# Mutating a nanobody against bacterial ribosomal protein uS17

The target was bacterial small ribosomal subunit protein uS17: METREKSRKRVLQGTVVSDKMSKTVVVRVNRMKMHSKYKKQYRQSKNYKVHDEKGECQVGDVIRFEECRPLSRDKCWRFIAKVKV

The starting nanobody, numbered sequentially rather than by an antibody scheme: EVQLQASGGGLVQAGGSLRLSCAASGSFERIINSAWYRQSPGKERELVAKSRYGTITYADSVKGRFTISNDAAKNTVDLQMNSLKPEDTAVYYCNAWVLVPAGEDYELENVWGQGTQVTVSS

Co-folded model of the target and the binder:
Amino acid sequence: METREKSRKRVLQGTVVSDKMSKTVVVRVNRMKMHSKYKKQYRQSKNYKVHDEKGECQVGDVIRFEECRPLSRDKCWRFIAKVKV
Amino acid sequence: EVQLQASGGGLVQAGGSLRLSCAASGSFERIINSAWYRQSPGKERELVAKSRYGTITYADSVKGRFTISNDAAKNTVDLQMNSLKPEDTAVYYCNAWVLVPAGEDYELENVWGQGTQVTVSS
């Protein structure tokens, strides 16, 4: 079961917007990006499929999730923790 | 940046107990995942116990005798070792995934502590 892991993994934070799949939630992440041509910041949203092995996440939760090797074609992220507001 | 310091090793007679502690220091938010490994001379490093996403796993050779736990207030990962046997003699290493800020986002950083020697005499 033990796989070789990088010494660092990306972690993103977002809001759960769907929890209708088995052991998977959809999380929306808002990011500030820099437009390369105009050198201006803008806001962009992206959805991620996040593995939730124990089913702890619910719609509306703000969670952190980590990069991992693909669990399926569309699922390369794993739930870490809920963020307390 | 983030450092782990393992402590609590020593010499103990068979049947005795020891508690290992691994303290995290530096700039980080919290420990997310943790593990203890051990290595005897001439053998490969082996997993002893791990805590990953709320799931705790033990090597078969230590089940029922060892307990891994975290203390979030102290930022430590502990390994309580009971009913120690001579075959538990090894250098024990802690390992943790630690949540650190990285610009606008976060990262998990994998950190290893120094080894601490545990010697169990018969």

Every structure and binding effect described here was predicted by computation, and none was measured.

## Trial 1: Arg30→Asp + Glu104→Asp

In the starting nanobody, the first reference, Arg30 of CDR1 sat near the target's like-charged Arg64, and Glu104 of CDR3 grazed target Met32. The variant scored level with the reference and was not kept. It could not be placed reliably, so why removing an apparent repulsion brought no gain was unclear.

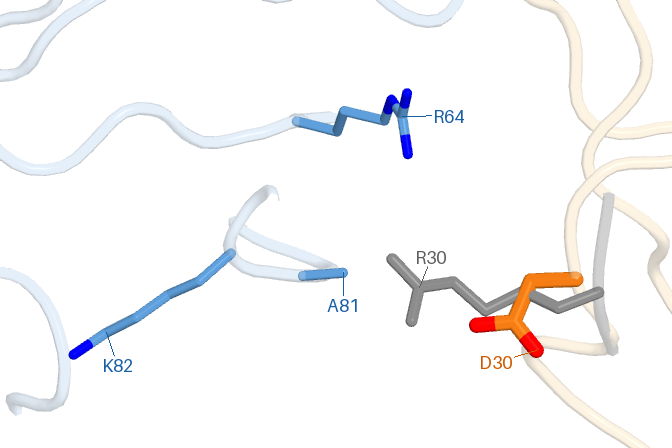
Arg30→Asp near target Arg64, Ala81 and Lys82, with the old side chain gray, the new one orange and target residues blue. Only one of the repeated predictions is pictured each time, with dashes for its possible hydrogen bonds; the text follows the consensus of the predictions, so the two can differ.

## Trial 2: Asp105→Trp + Leu108→Asn

In CDR3, Asp105 formed a salt bridge with target Arg31. Leu108 paired its backbone with the target's Lys9 and lay against its Val11, Glu66 and Ile80. Binding was predicted to weaken. No dependable pose emerged, but losing the bridge or putting a polar amide on a partly hydrophobic patch could have been responsible.

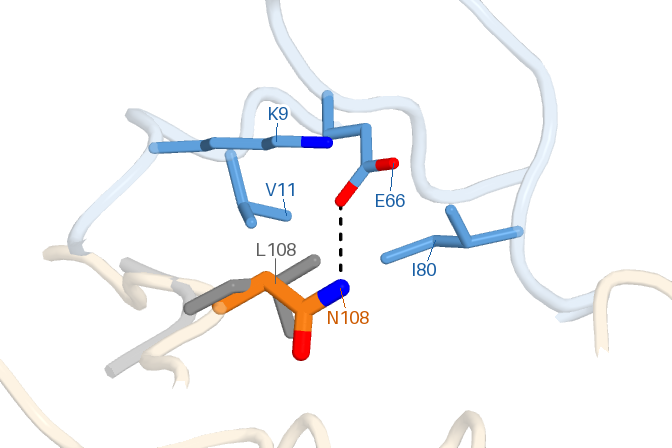
Leu108→Asn with target Lys9, Val11, Glu66 and Ile80.

## Trial 3: Ile32→Thr + Tyr53→Gln

Ile32 of CDR1 and Tyr53 of CDR2 both leaned on target Ile80, and the tyrosine also packed against and hydrogen-bonded to target Glu66 and Arg78. This pair scored below the reference. Its placement was uncertain, though two smaller, polar side chains may have covered Ile80 less well.

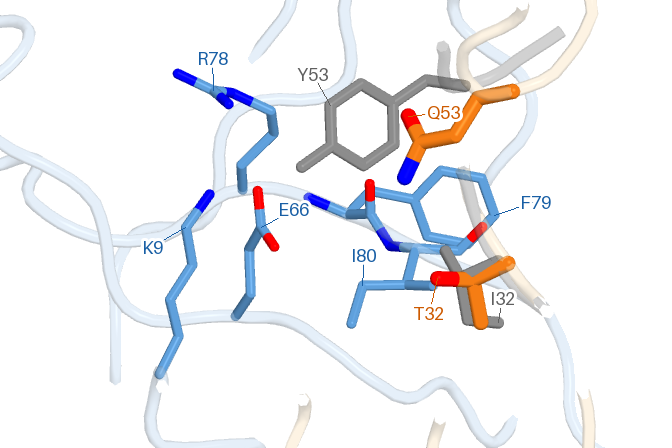
Ile32→Thr + Tyr53→Gln overlaid on the earlier pose, with target Glu66, Arg78 and Ile80.

## Trial 4: Gly54→Arg + Tyr106→Asp

The backbone of Gly54 in CDR2 hydrogen-bonded to target Lys54. Tyr106 in CDR3 rested on target Val11 and Arg64, pairing backbones with the first and hydrogen-bonding to the second. By the model, the variant was less likely to bind. Its contacts were unresolved; the lost ring and a positive charge near Lys54 were both plausible costs.

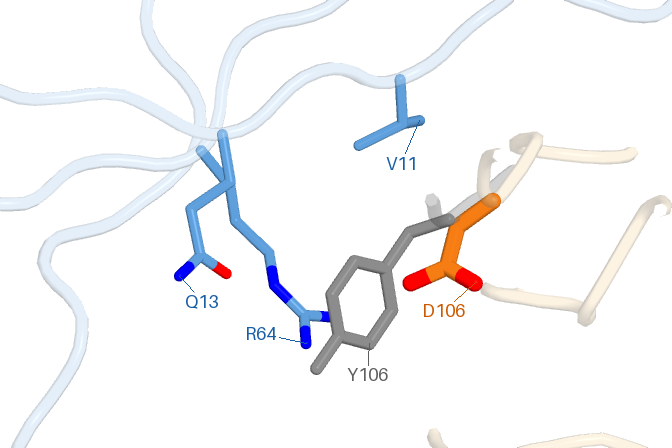
Tyr106→Asp with target Val11, Gln13 and Arg64.

## Trial 5: Tyr53→Arg + Tyr106→Val

The nanobody's Tyr53 covered target Glu66, Arg78 and Ile80, while Tyr106 covered target Val11 and Arg64. Replacing both gave a design that scored below the reference. Without a trustworthy pose, one could only suspect lost aromatic packing, or repulsion between the new arginine and target Arg78.

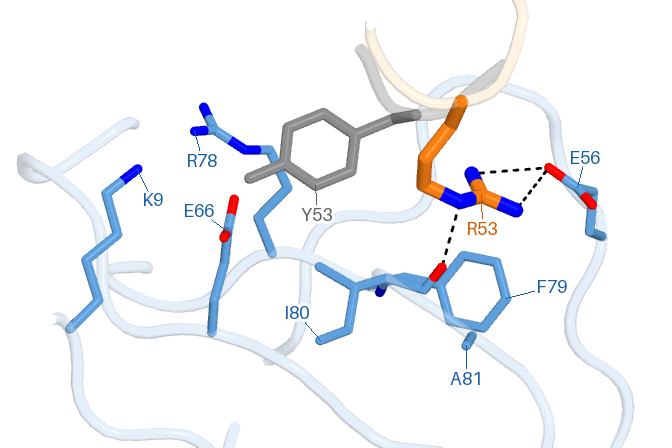
Tyr53→Arg with target Lys9, Glu66, Arg78 and Ile80.

## Trial 6: Glu29→Tyr + Tyr106→Ile

Both original residues engaged target Arg64, Glu29 of CDR1 through a salt bridge and Tyr106 through packing and a hydrogen bond. The variant was predicted to bind more weakly. It had no clear pose, but giving up both an acid and a flat ring beside that arginine may have hurt.

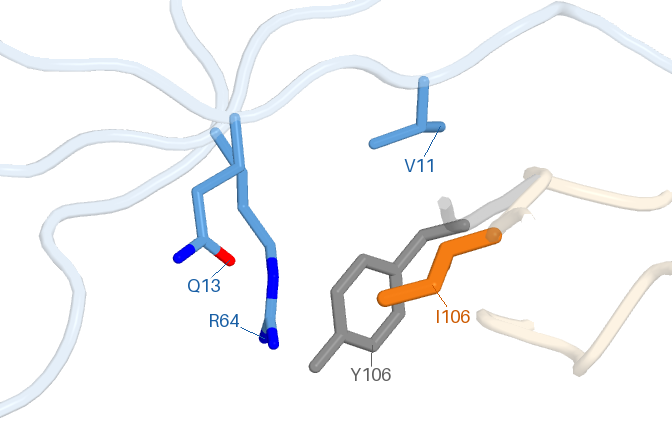
Tyr106→Ile with target Val11, Gln13 and Arg64.

## Trial 7: Tyr106→Phe + Glu109→Leu

Tyr106 lay on target Val11 and Arg64 and hydrogen-bonded to the latter. Farther along CDR3, Glu109 packed against target Arg8 and formed a salt bridge with it. The variant scored far above the reference and replaced it.

Phe106 lost the hydrogen bond to Arg64 but kept the packing and backbone pairing, and also touched target Gln13. Leu109 still lay against Arg8. Polar groups pay a price for shedding water, and arginine offers a greasy stem as well as a charge, so nonpolar partners may have suited these spots better. Neither mutation was tested alone.

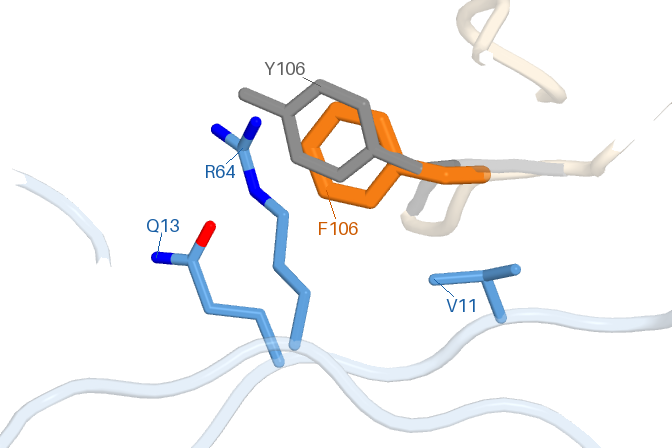
Tyr106→Phe with target Val11, Gln13 and Arg64.

## Trial 8: Leu99→Glu + Leu109→Tyr

In the new reference's CDR3, Leu99 touched target Val11 and Arg64, and Leu109 touched target Arg8. The model rated the variant less likely to bind. Glu99 bridged to Arg64, Tyr109 stayed on Arg8, and Tyr53 regained a hydrogen bond to target Arg78 while losing one to Lys54. Position 99 lost its packing and Phe106 left target Gln13, which perhaps outweighed the added charge pair.

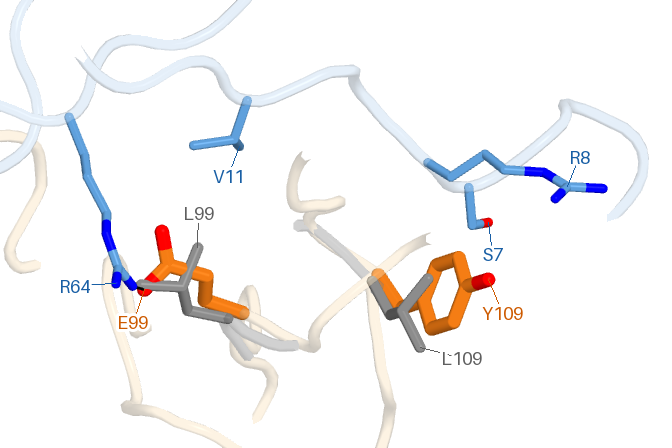
Leu99→Glu + Leu109→Tyr with target Arg8, Val11 and Arg64.

## Trial 9: Arg30→Phe + Tyr53→Gln

Arg30 was still near target Arg64, and Tyr53 lay across target Glu66, Arg78 and Ile80. Predicted binding was essentially unchanged, so the reference stayed. Phe30 reached target Ala81, while Gln53 touched target Ile80 and hydrogen-bonded to the backbone there and at Phe79. Nanobody Arg52 gained a bridge to Glu66, but Leu108 lost contact with Ile80. Gains and losses apparently cancelled.

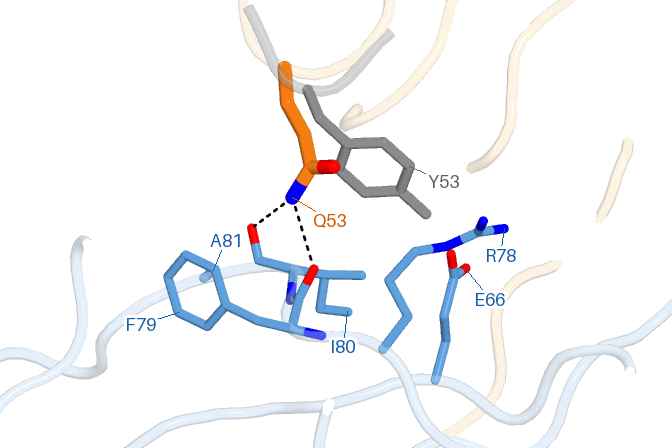
Tyr53→Gln with target Glu66, Arg78, Phe79 and Ile80.

## Trial 10: Asp105→Tyr + Phe106→Tyr

Asp105 touched target Leu12 and bridged to Arg31, while Phe106 sat on target Val11, Gln13 and Arg64. The result scored far below the reference and lacked a reliable pose. The restored hydroxyl at 106 may have undone part of the earlier gain, though the missing salt bridge could also have mattered.

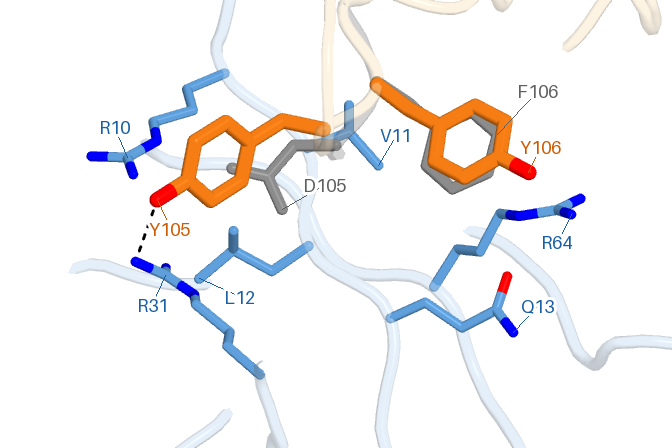
Asp105→Tyr + Phe106→Tyr with target Val11, Leu12, Gln13, Arg31 and Arg64.

## Trial 11: Trp97→Tyr + Phe106→Thr

Trp97 of CDR3 lay against target Ser7 and Lys9, and Phe106 covered the patch around target Val11. Much weaker binding was predicted. The new contacts could not be established, but both side chains shrank and probably buried less surface.

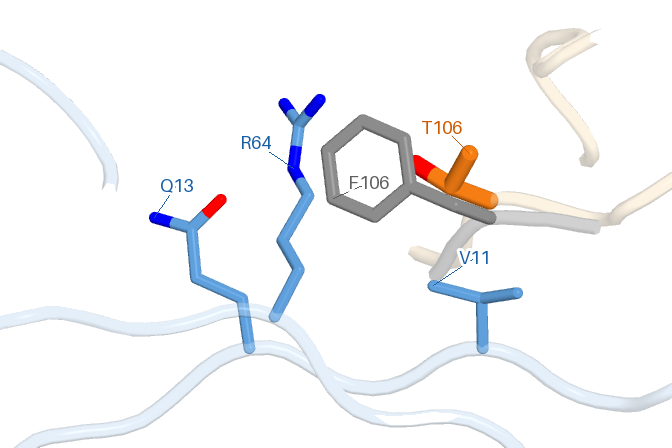
Phe106→Thr with target Val11, Gln13 and Arg64.

## Trial 12: Tyr53→Leu + Leu99→Tyr

Tyr53 hydrogen-bonded to target Glu66 within its packing patch, and Leu99 rested on target Val11 and Arg64. By the model, this swap made binding far less likely. No pose was convincing. Leucine could not offer the side-chain hydrogen bonds of tyrosine or glutamine, and a ring at 99 might have crowded its neighbors.

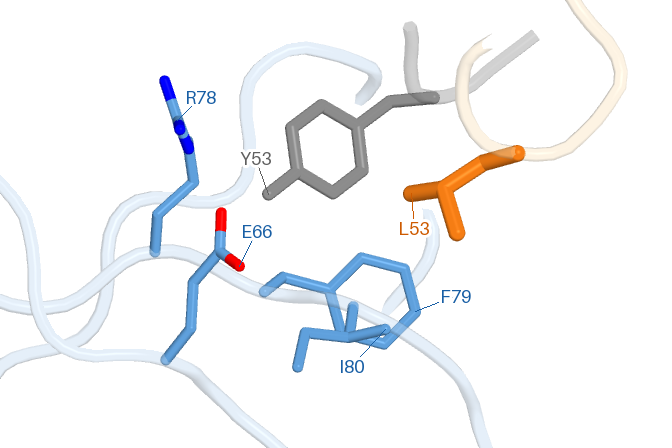
Tyr53→Leu with target Glu66, Arg78, Phe79 and Ile80.

## Trial 13: Phe106→Leu + Leu108→Tyr

Phe106 and Leu108 paired their backbones with target Val11 and Lys9, respectively, and both side chains touched Val11. The variant scored far below the reference. Its geometry was uncertain, but the result suggested that shape mattered here, since a ring and a leucine in the opposite order did not substitute.

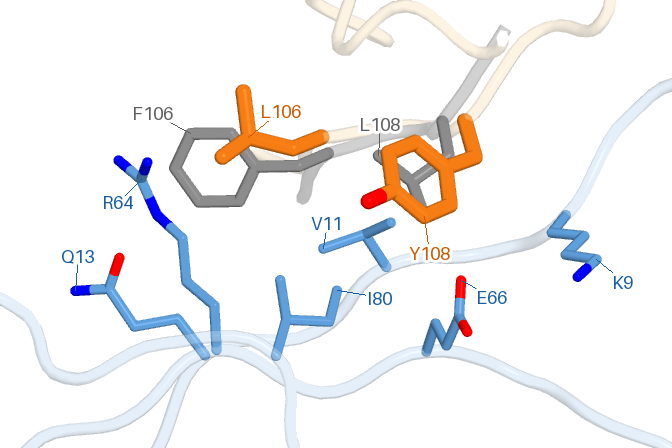
Phe106→Leu + Leu108→Tyr with target Lys9, Val11, Arg64 and Ile80.

## Trial 14: Arg52→Asp + Glu104→Met

Arg52 of CDR2 sat near the target's positive Lys9 and Arg78, and Glu104 now bridged to target Arg31. This design was predicted to bind more weakly. Asp52 found no lasting partner, and Met104 only brushed Arg31. Losing the salt bridge probably cost more than any relief from repulsion returned.

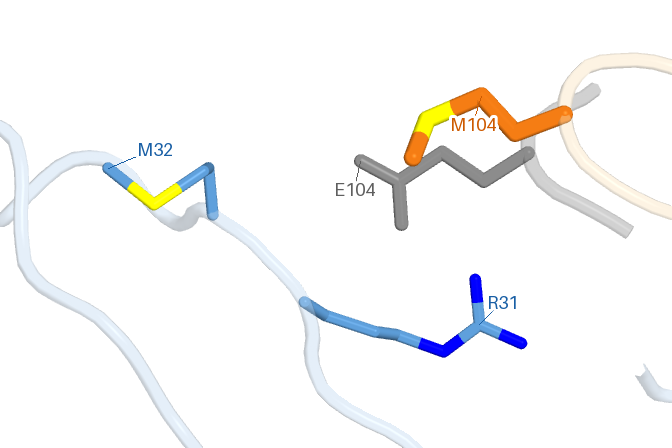
Glu104→Met with target Arg31 and Met32.

## Trial 15: Leu99→Val + Leu109→Gly

Leu99 contacted target Val11 and Arg64, and Leu109 lay along target Arg8. Shortening both left the nanobody far less likely to bind, by the model. It had no settled pose. Reduced packing was one possible cause, and glycine may also have loosened the CDR3 stretch that paired with the target.

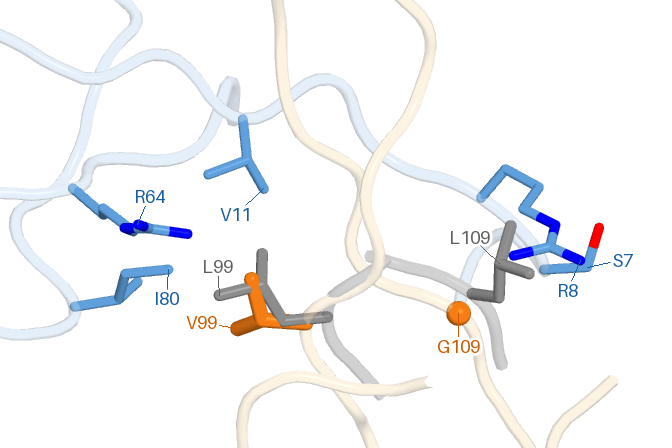
Leu99→Val + Leu109→Gly with target Arg8, Val11 and Arg64.

## Trial 16: Glu29→Gln + Trp97→Glu

Glu29 bridged to target Arg64, and Trp97 covered target Ser7 and Lys9. The pair scored far below the reference and could not be positioned with confidence. Glutamine lacked the charge for the bridge, and an acid near Lys9 was presumably a poor replacement for the broad indole ring.

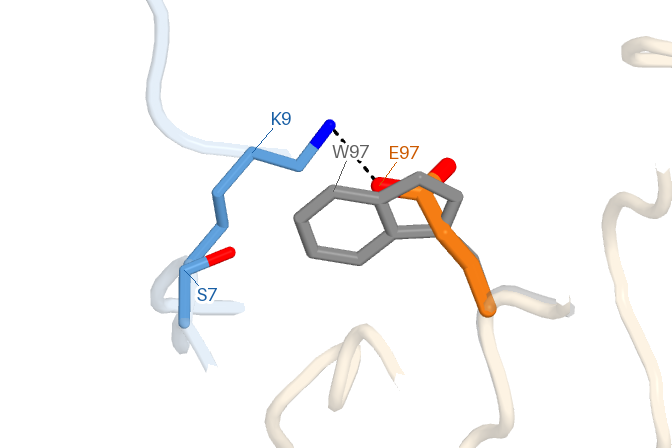
Trp97→Glu with target Ser7 and Lys9.

## Trial 17: Trp97→Tyr + Asp105→Gln

Trp97 rested on target Ser7 and Lys9, while Asp105 engaged target Leu12 and Arg31. Predicted binding fell sharply, and no reliable complex emerged. The smaller ring, the lost charge or both may have been to blame.

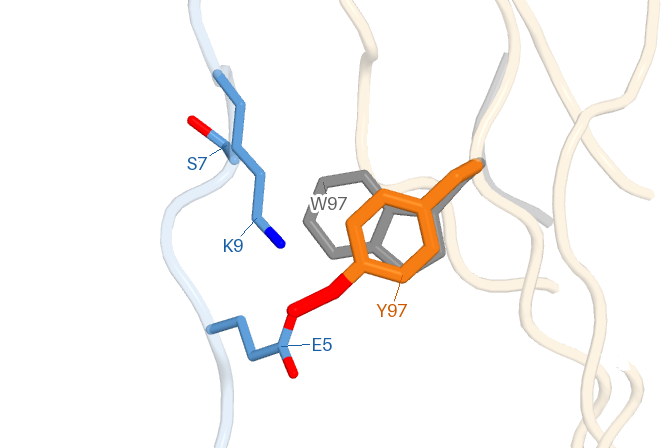
Trp97→Tyr with target Glu5, Ser7 and Lys9.

## Trial 18: Asn33→His + Thr55→Asp

Asn33 of CDR1 had no consistent target contact, and Thr55 of CDR2 only grazed target Lys54. The variant was predicted to bind more tightly and became the reference.

His33 hydrogen-bonded to target Glu66, and Asp55 formed a salt bridge with Lys54. Nanobody Arg52 bridged to target Glu5 and no longer sat close to Arg78, while Tyr53 lost its backbone hydrogen bond to Lys54. The gain plausibly came from giving two underused positions polar partners while preserving the packing, although their separate contributions were unknown.

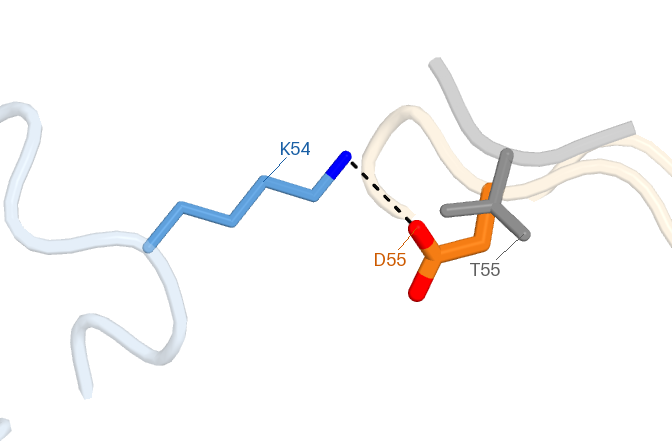
Thr55→Asp with target Lys54.

## Trial 19: Asp105→Trp + Leu109→Gln

Asp105 still touched target Leu12 and bridged to Arg31, and Leu109 lay on target Arg8. This variant scored below the new reference. Trp105 spread over target Leu12, Val29 and Arg31, and Gln109 stayed against Arg8. The wider packing apparently did not make up for the lost salt bridge, the more polar residue at 109, or both.

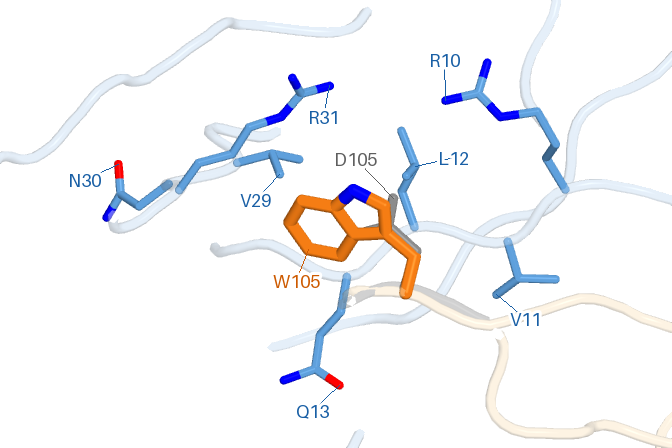
Asp105→Trp with target Leu12, Val29 and Arg31.

## The final design and what the target wants

The best design came from trial 18 and carried Asn33→His + Thr55→Asp + Tyr106→Phe + Glu109→Leu. It scored far above the start, and its interface was predicted with moderate confidence.

Final sequence: EVQLQASGGGLVQAGGSLRLSCAASGSFERIIHSAWYRQSPGKERELVAKSRYGDITYADSVKGRFTISNDAAKNTVDLQMNSLKPEDTAVYYCNAWVLVPAGEDFELLNVWGQGTQVTVSS

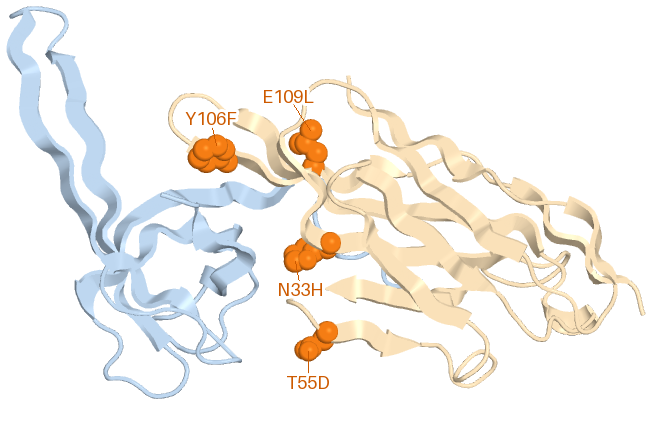
The final complex, with the target pale blue, the nanobody pale orange and the mutated side chains as orange spheres.

The predictions favored a CDR3 running alongside the target, with the backbones of residues 106, 108 and 110 paired to target Val11, Lys9 and Ser7. They favored well-fitted hydrophobic side chains along it: Phe106, Leu99 and Leu108 around target Val11, Leu109 on target Arg8, and Trp97 over target Ser7 and Lys9. Ile32 and Tyr53 covered target Ile80, although glutamine at 53 was tolerated alongside Phe30.

Around that core, the preferred design met the target's basic residues with acids: Glu29 for Arg64, Asp55 for Lys54, Glu104 for Arg31 and Lys33, Asp105 for Arg31, and Glu107 for Arg8. His33 supplied a hydrogen bond to target Glu66.

Because mutations always came in pairs, lessons about single positions remained inferences. With that caution, the predictions argued against replacing Trp97 or Phe106, resizing the CDR3 leucines or making them polar, and neutralizing the acids at 29, 104 and 105.